# Residue Replacements in a Nanobody against a DUF493 Domain-Containing Protein

The target was a DUF493 domain-containing protein from Bacteroidia; the sequence below may be a single domain of it.

Target sequence: MEQEKYNKLRYQLMESFSWPSLYMFKFIIPNSDEKVNAIKALFPSETQFSYKTSKDLKFIGITVKKTMESADAVIDIYIKAQSIEGVMML

Starting nanobody, the first reference: QVQLVESGGGLVQAGGSLRLSCAASGIDVDDYAMAWYRQDPGKQRALVARIFFNDGILYDDSVKGRFTISRDNAKNTVHLQMNSLKPEDTAVYYCNAYLHVRDADYWGQGTQVTVSS

Backbone model:
């Protein structure tokens, strides 16, 4: 993902929220325990996740709501998540 | 003001192809999750294809392998290449732009696709 895209996202996050703020992450990933665990590893161990599996069982949607300290903290999660093969991010 | 304008619909025989285009103004298609939805008479709109913020792509099972979504940032357009068309693909197709961070959700006016047997 280009540096310009992350710069635009940071600007949008700073305009849309007063930080710290509750932020909702939504990921769609291939249905794999390895990839689910890779997403979970981006968050503290006590984090609660919501899961929704696609009808064909090929994909899992993961939703997590977490109080984030800053726009940069949100960006850091997106950067790390991007390295997970097949991730789709909203 | 944001505007999405679909084109490329029409009448085609089964087995044929169409290429839908969505021209955007007021937004950069590169910044948005861009999608095509379809609507059958009397039903709610259903997702056909989405290209996500990070260029991940998701297709409805019924179109996978036959349809291809793509984004052309230089022309600020999104396309849906529809191959091996079936009568069941007959619907009004809508372009959608969604930005999760702002909860911004924009729709085009739709283009009719009709596939005859």
């Amino acid at each position: 993902m280009e540096q310009e895209k992350y710069n635009k996202l940071r600007y949008q996050l700073m305009e849309s929220f007063s930080w710290p703020s509750l932020y909702m992450f939504k990921f769609i990933i291939p249905n794999s325990d390895e990839k689910v665990n890779a997403i979970k590893a981006l968050f503290p161990s006590e984090t609660q996740f919501s899961y929704k599996t696609s009808k064909d069982l090929k994909f899992i949607g993961i939703t997590v709501k977490k109080t984030m300290e800053s726009a940069d903290a949100v960006i850091d999660i997106y950067i790390k998540a991007q390295s997970i093969e097949g991730v789709m991010m909203l | 003001q944001v505007q999405l304008v679909e084109s490329g619909g029409g009448l085609v025989q089964a087995g044929g192809s169409l290429r839908l285009s969505c021209a955007a103004s007021g937004i950069d298609v590169d910044d948005y999750a861009m999608a095509w939805y379809r609507q059958d008479p009397g039903k709610q709109r259903a997702l056909v294809a989405r290209i996500f913020f990070n260029d991940g792509i998701l297709y409805d099972d019924s179109v996978k392998g036959r349809f291809t979504i793509s984004r052309d940032n230089a022309k600020n357009t999104v396309h849906l290449q529809m191959n091996s068309l079936k009568p069941e693909d007959t619907a009004v197709y809508y372009c959608n732009a969604y930005l999760h961070v702002r909860d911004a959700d924009y729709w085009g006016q739709g283009t009719q696709v009709t596939v005859s047997s």

Every structure and every outcome described here was computed; none was measured in an assay. Residues are numbered sequentially along each chain as shown, not by an antibody numbering scheme.

## p.Asp30Asn with p.Asn54Asp

What this pair of replacements was predicted to do, in essence, was to reduce binding severely, so the starting design remained the reference. In CDR1, Asp30 had formed a salt bridge with the target's Lys5 and a hydrogen bond to it through its own backbone. In CDR2, the side chain of Asn54 had hydrogen-bonded to the backbone of target residues Val87 and Met89 and lain against Met88 and Met89. The candidate had no reliably predicted placement on the target. One plausible factor is that asparagine, being neutral, cannot form a salt bridge with Lys5, but the two changes were not separated.

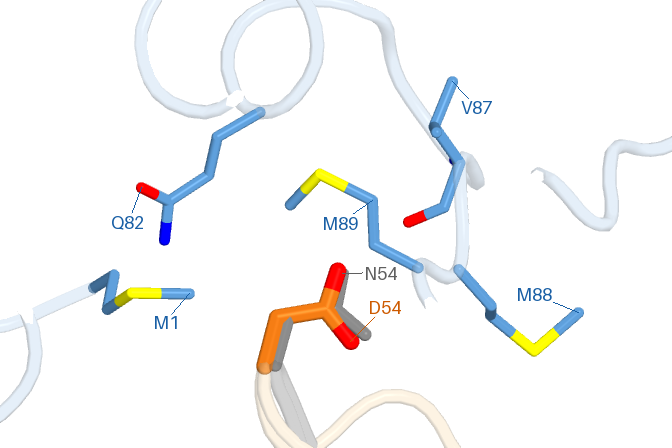
Close-up of p.Asn54Asp, with the old side chain in gray, the new one in orange and target residues, including Val87, Met88 and Met89, in blue. In every panel, a dashed line is a polar contact in that particular model; the description keeps to bonds found in a majority of the models.

## p.Phe53Tyr with p.Arg102Phe

Probably, these two replacements left the binder holding the target less tightly, and the reference was unchanged. Tyr53 in CDR2 kept the backbone hydrogen bond to the target's Lys5 and the packing on Lys5 and Leu9, and gained a backbone-to-backbone hydrogen bond with Met89. In CDR3, Arg102 had paired with the target's Glu15 and covered Gln12; Phe102 instead lay against Gln12, Leu13, Ser16 and Phe17. The lost charge pair may have mattered, since phenylalanine cannot replace it, though the candidate does not show which change was responsible.

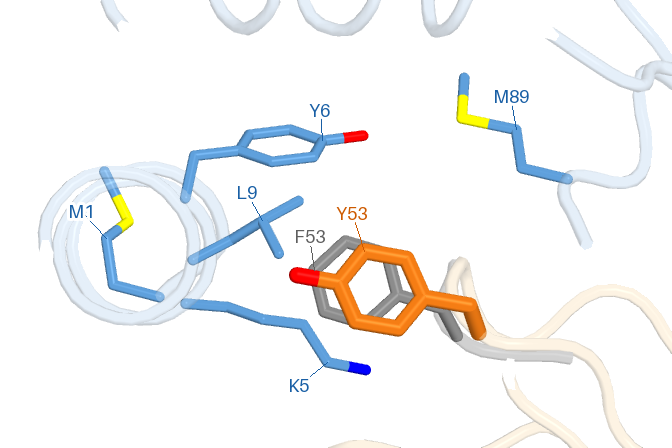
Close-up of p.Phe53Tyr, with target residues Met1, Lys5, Tyr6, Leu9 and Met89.

## p.Leu99Asn

Once this replacement was introduced into the starting design, the binder became, by prediction, a weaker one, and the reference stayed in place. Leu99, in CDR3, had packed on the target's Gln12, whereas Asn99 made no steady contact with the target. Nearby, Asp30 exchanged its backbone hydrogen bond to Lys5 for a salt bridge with Lys8. The smaller, polar side chain probably lost the packing without gaining a polar partner in return.

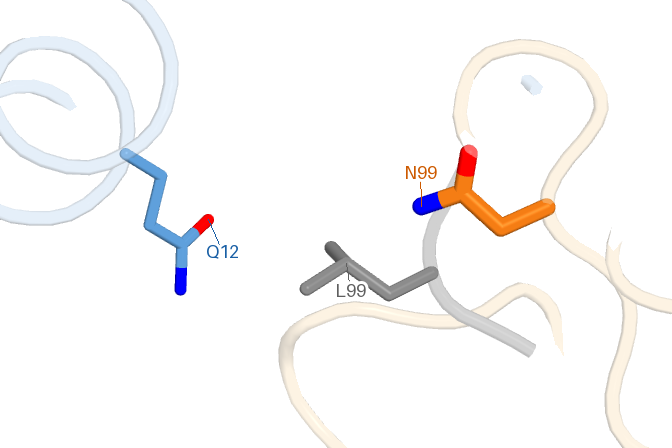
Close-up of p.Leu99Asn, with target residue Gln12.

## p.Phe52Tyr with p.Arg102Ser

Together, these replacements were expected to lower affinity for the target greatly, and the reference did not change. Phe52, in CDR2, had sat among the target's Ile28, Met88, Met89 and Leu90, while Arg102 had formed its salt bridge with Glu15. The candidate's position on the target could not be predicted with confidence, so no new contacts can be read. Tyrosine adds a polar hydroxyl to a largely hydrophobic contact, and serine cannot pair with Glu15; either could have contributed.

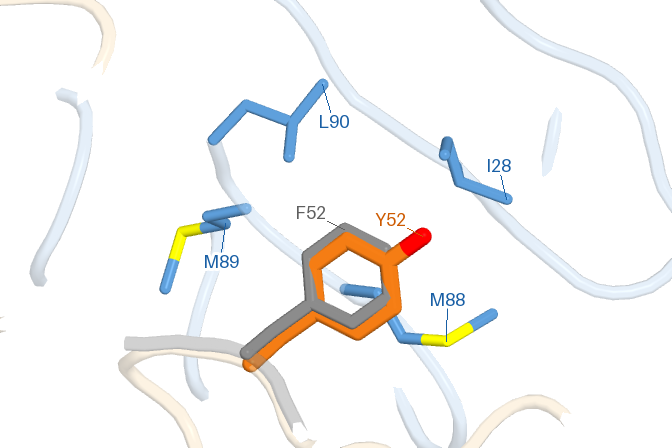
Close-up of p.Phe52Tyr, with target residues Ile28, Met88, Met89 and Leu90.

## p.Phe52Arg

In essence, this single replacement was predicted to reduce binding by a large margin, leaving the starting design as the reference. The aromatic side chain at position 52 had packed on the target's Ile28, Met88, Met89 and Leu90. With arginine there, the model no longer settled on a dependable arrangement of the two chains. A likely reason is that a positive charge is poorly suited to a site lined by hydrophobic side chains.

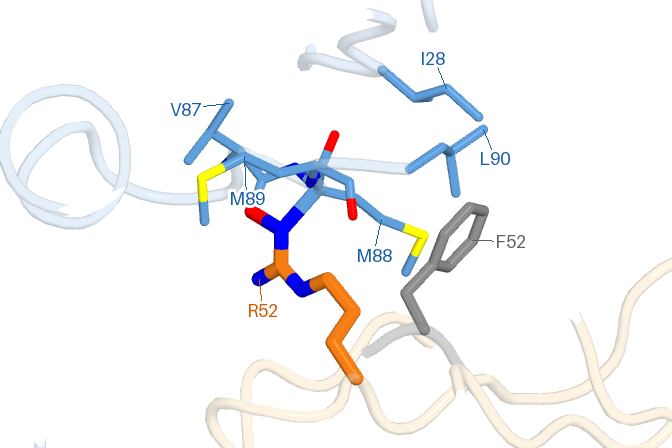
Close-up of p.Phe52Arg, with target residues Ile28, Val87, Met88, Met89 and Leu90.

## p.Phe52Ser with p.Asn54Asp

Probably, this pair left the binder holding the target far less tightly, and the reference was retained. Both positions lie in CDR2: Phe52 had supplied hydrophobic packing, and Asn54 had supplied side-chain hydrogen bonds to the backbone of the target's Val87 and Met89. No trustworthy placement emerged for the candidate. Serine is too small and polar to replace the packing of phenylalanine, which may explain part of the loss; the share due to Asp54 is unknown.

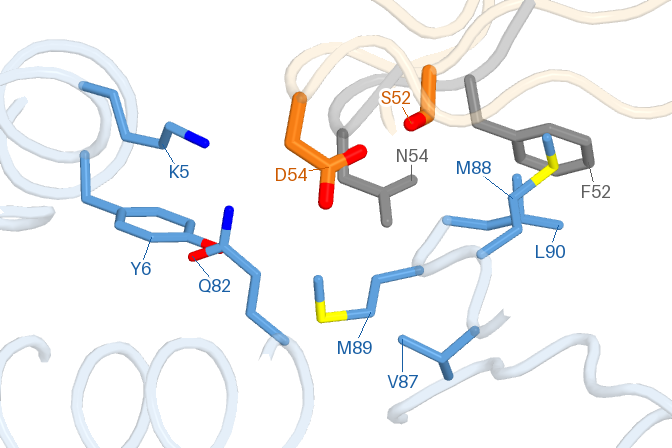
Close-up of p.Phe52Ser and p.Asn54Asp, with target residues including Val87, Met88, Met89 and Leu90.

## p.Asp105Glu

Once this replacement was made, the binder became, by prediction, a tighter one, and the candidate was adopted as the new reference. The result is not explained by direct contact: neither Asp105 nor Glu105, in CDR3, touched the target steadily. The one recorded gain was elsewhere, a hydrogen bond between the binder's Asn54 and the target's Gln82. The change kept the negative charge and lengthened the side chain, but how that would favor binding remains unclear.

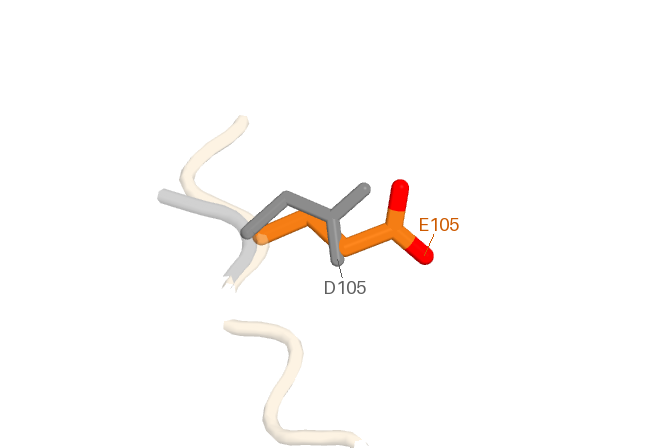
Close-up of p.Asp105Glu, where no target residue lies close enough to be drawn.

## p.Phe53Tyr with p.Leu99Asn

Introduced together into the Glu105 reference, these replacements were expected to raise affinity for the target, and the candidate became the next reference. Tyr53 retained the backbone hydrogen bond to the target's Lys5 and the packing on Lys5 and Leu9. It added packing on Met1, a side-chain hydrogen bond to the backbone of Lys5 and a backbone-to-backbone hydrogen bond with Met89. Asn99 replaced leucine's packing on Gln12 with a hydrogen bond to that residue. The added polar contacts probably helped, although the gain belongs to the pair; p.Leu99Asn alone had been predicted to weaken the starting design.

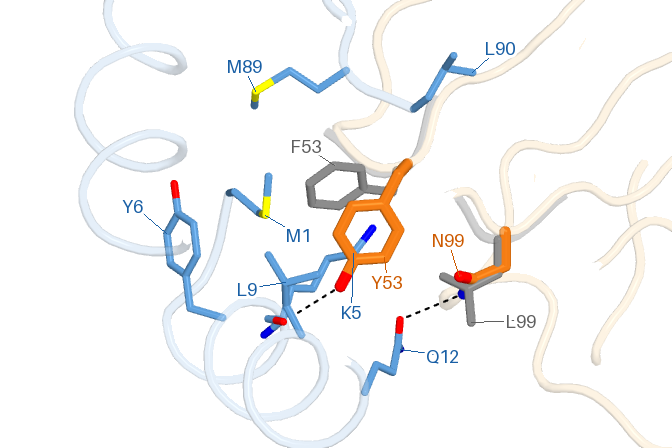
Close-up of p.Phe53Tyr and p.Leu99Asn, with target residues including Met1, Lys5, Leu9, Gln12 and Met89.

## p.Ala33Ser with p.Glu105Asp

What this pair was predicted to do, in essence, was to strengthen binding, and the candidate was carried forward as the reference. It also returned position 105 to its starting residue. In CDR1, Ser33 made only the same marginal contact with the target's Leu90 as Ala33 had, and position 105 still made none. Elsewhere, the backbone hydrogen bond of Tyr53 moved from Met89 to Leu90, and Leu58 came to pack on Met88. These shifts do not clearly account for the gain, nor do they show which replacement produced it.

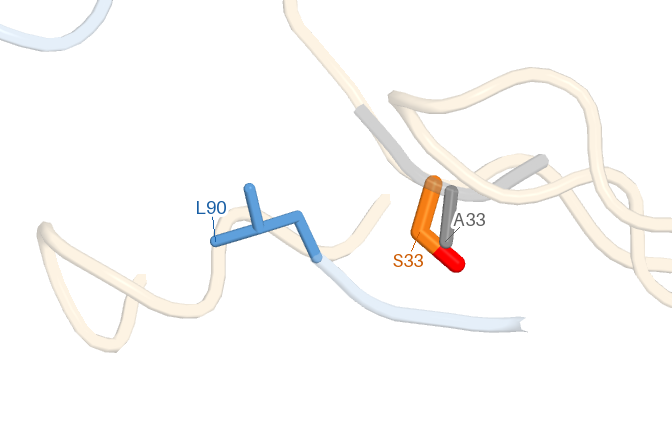
Close-up of p.Ala33Ser, with target residue Leu90.

## p.Gly56Val

Probably, this replacement left the binder holding the target much less tightly, and the reference was kept. Gly56, in CDR2, had only grazed the target's Val87 and Met88, while Val56 packed on Met88. Tyr53 meanwhile lost its packing on Leu90, and its backbone hydrogen bond returned from Leu90 to Met89. The bulk of valine may have disturbed neighboring contacts, but the contacts alone do not explain so large a drop.

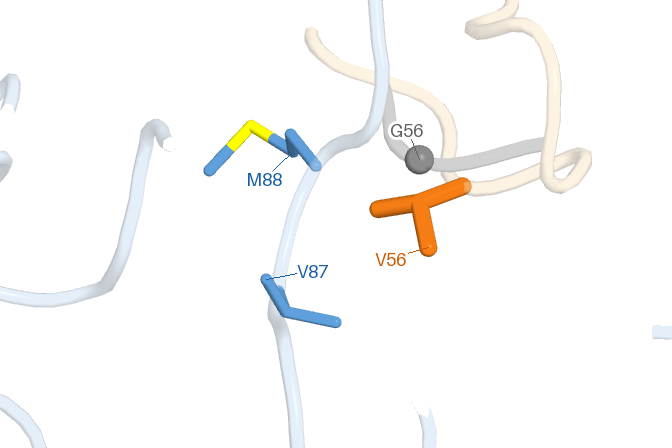
Close-up of p.Gly56Val, with target residues Val87 and Met88.

## p.Tyr53Phe

Once tyrosine was reverted to phenylalanine in the current reference, the binder became, by prediction, a far weaker one, and the reference stood. Phe53 still packed on the target's Met1, Lys5 and Leu9 and kept its backbone hydrogen bond to Lys5. It lost the side-chain hydrogen bond to the backbone of Lys5 and the packing on Leu90, while Asn99 lost its hydrogen bond to Gln12. Because the two side chains differ only by a hydroxyl, that group was probably important in this setting.

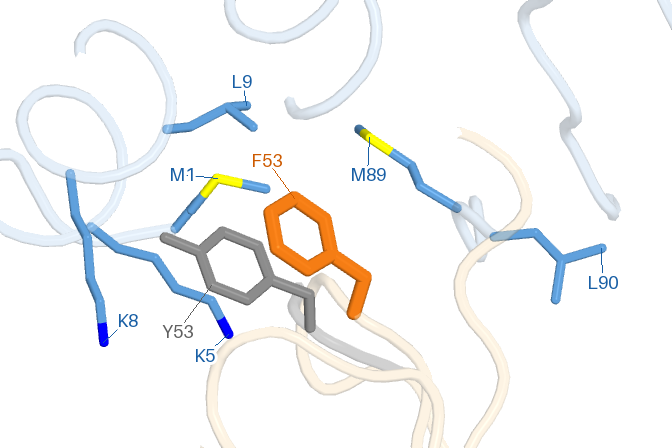
Close-up of p.Tyr53Phe, with target residues including Met1, Lys5, Leu9, Met89 and Leu90.

## p.Ile57Phe with p.Asn99Leu

This pair was expected to lower affinity for the target greatly, and the reference was unchanged. Position 57, in CDR2, made only slight contact with the target's Met88 whether it held isoleucine or phenylalanine. Leu99 packed on Gln12 but could not keep the hydrogen bond that Asn99 had made. The salt bridge between the binder's Asp28 and the target's Lys8 also disappeared. Loss of polar contacts may have contributed, but the effects of the two replacements cannot be divided.

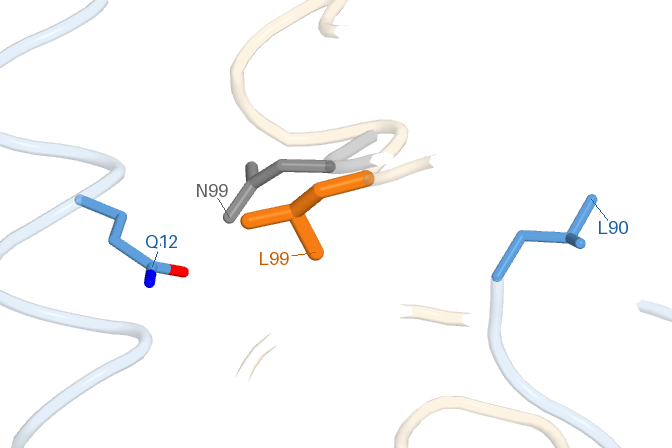
Close-up of p.Asn99Leu, with target residues Gln12 and Leu90.

## p.Asp31Pro with p.Gly56Asn

In essence, these replacements were predicted to reduce binding by a wide margin, so the reference remained. Asp31, in CDR1, had formed a salt bridge with the target's Lys8; Pro31 packed on Lys5 and Lys8 without a charge to offer. Asn56 gained a side-chain hydrogen bond to the backbone of Val87. Against that, Tyr53 lost both of its hydrogen bonds to Lys5. Removing a negative charge beside two lysines was probably unfavorable, though Asn56 may also have played a part.

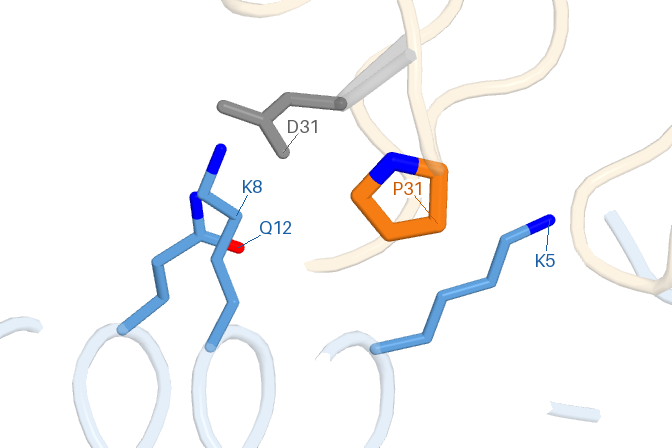
Close-up of p.Asp31Pro, with target residues Lys5, Lys8 and Gln12.

## p.Phe52Asp with p.Ile57Met

Probably, this pair left the binder holding the target far less tightly, and the reference was retained. In this reference, Phe52 had packed on the target's Ile28, Met88 and Met89, and Ile57 had only brushed Met88. The modelled complex lost any well-defined arrangement. A negative charge among those hydrophobic side chains is a likely contributor, but the effect of Met57 was not isolated.

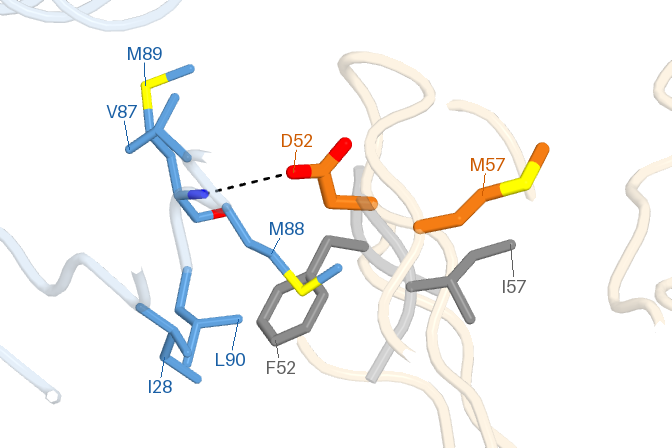
Close-up of p.Phe52Asp and p.Ile57Met, with target residues Ile28, Val87, Met88, Met89 and Leu90.

## p.Phe52Leu

Once leucine replaced phenylalanine at position 52, the binder became, by prediction, a far weaker one, and the reference did not change. Leucine is also hydrophobic, yet the model gave no dependable placement against the target's Ile28, Met88 and Met89. Leucine is smaller and lacks an aromatic ring, so hydrophobic character alone was probably not enough here.

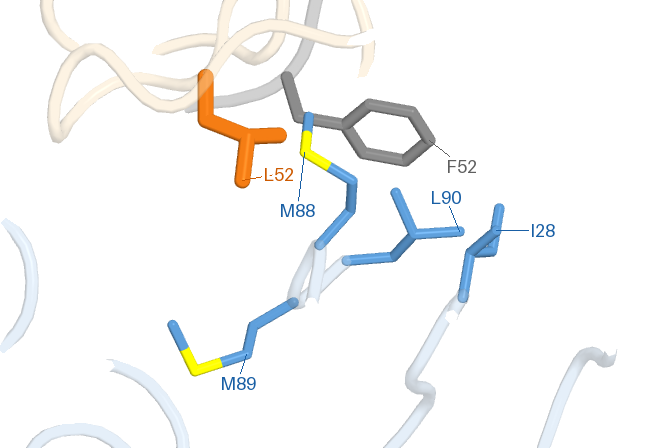
Close-up of p.Phe52Leu, with target residues Ile28, Met88, Met89 and Leu90.

## p.Asp30Glu with p.Asn99Thr

Together, these replacements were expected to lower affinity for the target severely, and the reference was kept. Glu30 preserved the charge but formed its salt bridge with the target's Lys8 instead of Lys5, and the backbone hydrogen bond to Lys5 was lost. Thr99 made no steady contact, whereas Asn99 had hydrogen-bonded to Gln12. The longer acidic side chain may have been a poorer match for Lys5, but the separate effects are unresolved.

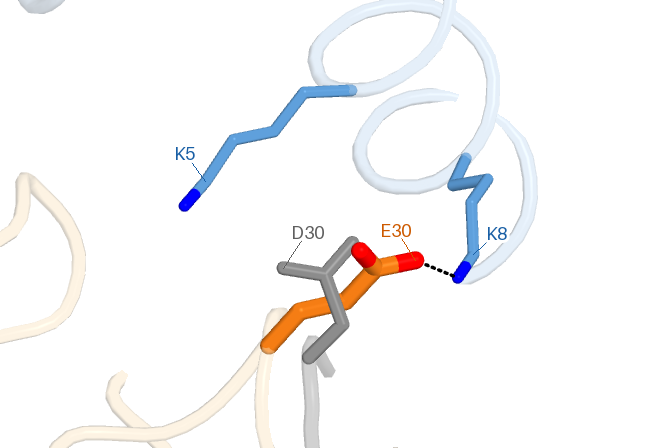
Close-up of p.Asp30Glu, with target residues Lys5 and Lys8.

## p.Tyr53Gly with p.Arg102Tyr

What this pair was predicted to do, in essence, was to reduce binding drastically, leaving the reference in place. Tyr53 had packed on the target's Met1, Lys5, Leu9 and Leu90 and hydrogen-bonded to Lys5, while Arg102 had paired with Glu15. The candidate could not be placed on the target with any confidence. Glycine has no side chain to supply the packing, and tyrosine cannot restore the salt bridge; both losses may have counted.

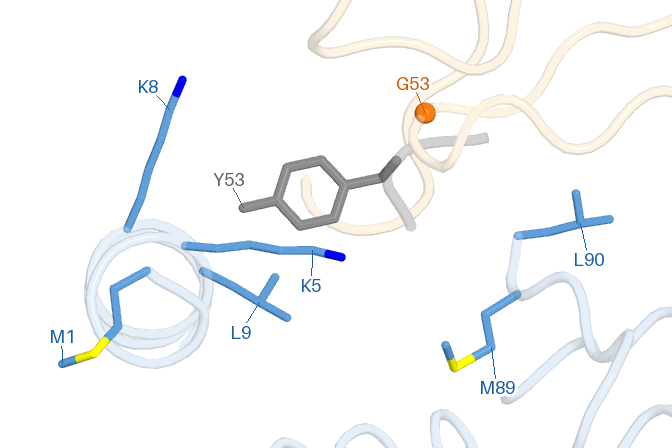
Close-up of p.Tyr53Gly, with target residues including Met1, Lys5, Leu9, Met89 and Leu90.

## p.Asp31Gly with p.Ile57Met

Probably, these replacements left the binder holding the target far less tightly, and the reference was unchanged. Gly31 made only slight contact with the target's Gln12 and could not form the salt bridge that Asp31 had made with Lys8. Asp30 also lost its salt bridge with Lys5, although the binder's Asp55 gained one. Met57, like Ile57, hardly met Met88. The lost charge at position 31 is a reasonable partial explanation, not an isolated one.

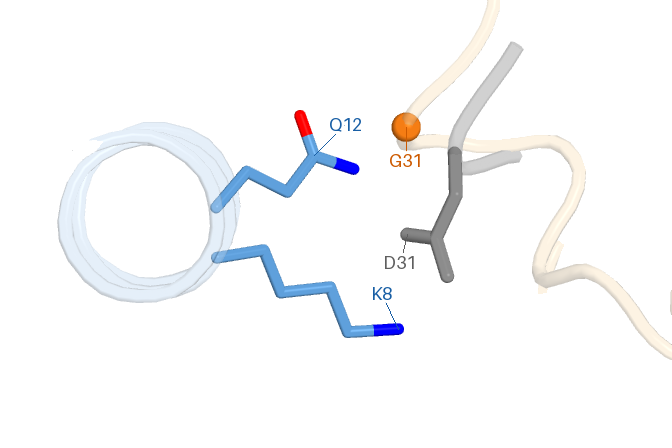
Close-up of p.Asp31Gly, with target residues Lys8 and Gln12.

## p.Asp31Glu with p.Tyr53Ser

Once both replacements were introduced, the binder became, by prediction, a far weaker one, and the reference stood. Glu31 kept the negative charge that Asp31 had directed at the target's Lys8, while Ser53 gave up the aromatic ring that had packed on Met1, Lys5, Leu9 and Leu90. The pair yielded no clear binding arrangement. The loss of that ring probably contributed, but the effect of Glu31 cannot be judged separately.

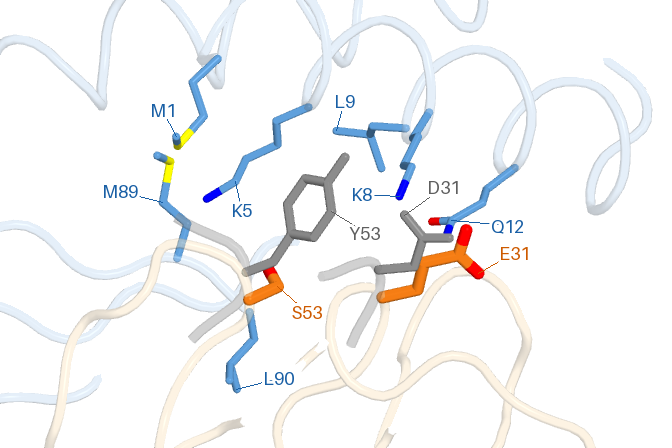
Close-up of p.Asp31Glu and p.Tyr53Ser, with target residues including Met1, Lys5, Lys8, Leu9 and Leu90.

## The final design

The best candidate was the reference set by p.Ala33Ser with p.Glu105Asp. It differs from the starting design by p.Ala33Ser, p.Phe53Tyr and p.Leu99Asn, and was predicted to bind far better than that design.

Final sequence: QVQLVESGGGLVQAGGSLRLSCAASGIDVDDYSMAWYRQDPGKQRALVARIFYNDGILYDDSVKGRFTISRDNAKNTVHLQMNSLKPEDTAVYYCNAYNHVRDADYWGQGTQVTVSS

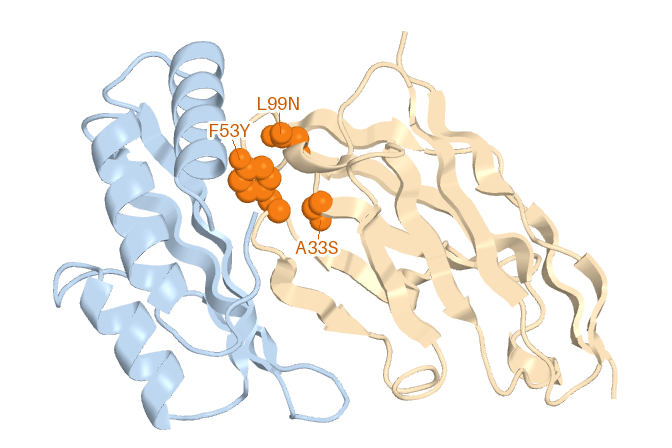
The whole final complex, with the target in pale blue, the binder in pale orange and the side chains that differ from the start as orange spheres.

## What this target wants from a binder

The predictions favor phenylalanine at position 52, facing the target's Ile28, Met88 and Met89. Arginine and leucine each failed there alone, and tyrosine, serine and aspartate failed in pairs. Polar, charged or smaller side chains are therefore best avoided.

At position 53 they favor tyrosine, which combines aromatic packing with a hydrogen bond to the backbone of Lys5, at least when Asn99 is present. Asparagine at 99 can reach Gln12, but its benefit appeared only alongside Tyr53; alone in the starting design it was unfavorable.

The target's Lys5 and Lys8 call for acidic side chains in CDR1. Aspartate is the supported choice at positions 30 and 31, although every alternative was tested in a pair, and Asp28 was never varied. Likewise, Arg102 suits Glu15, and Asn54 suits the backbone of Val87 and Met89, but their replacements were never tested alone.

Glycine is favored over valine at position 56, so added bulk there is a risk. The value of Ser33 remains uncertain, because it arrived with a change at position 105 and made little contact itself. His100, Val101 and Leu58 also contribute to the modelled interface, but with no replacements tried there, their requirements remain open.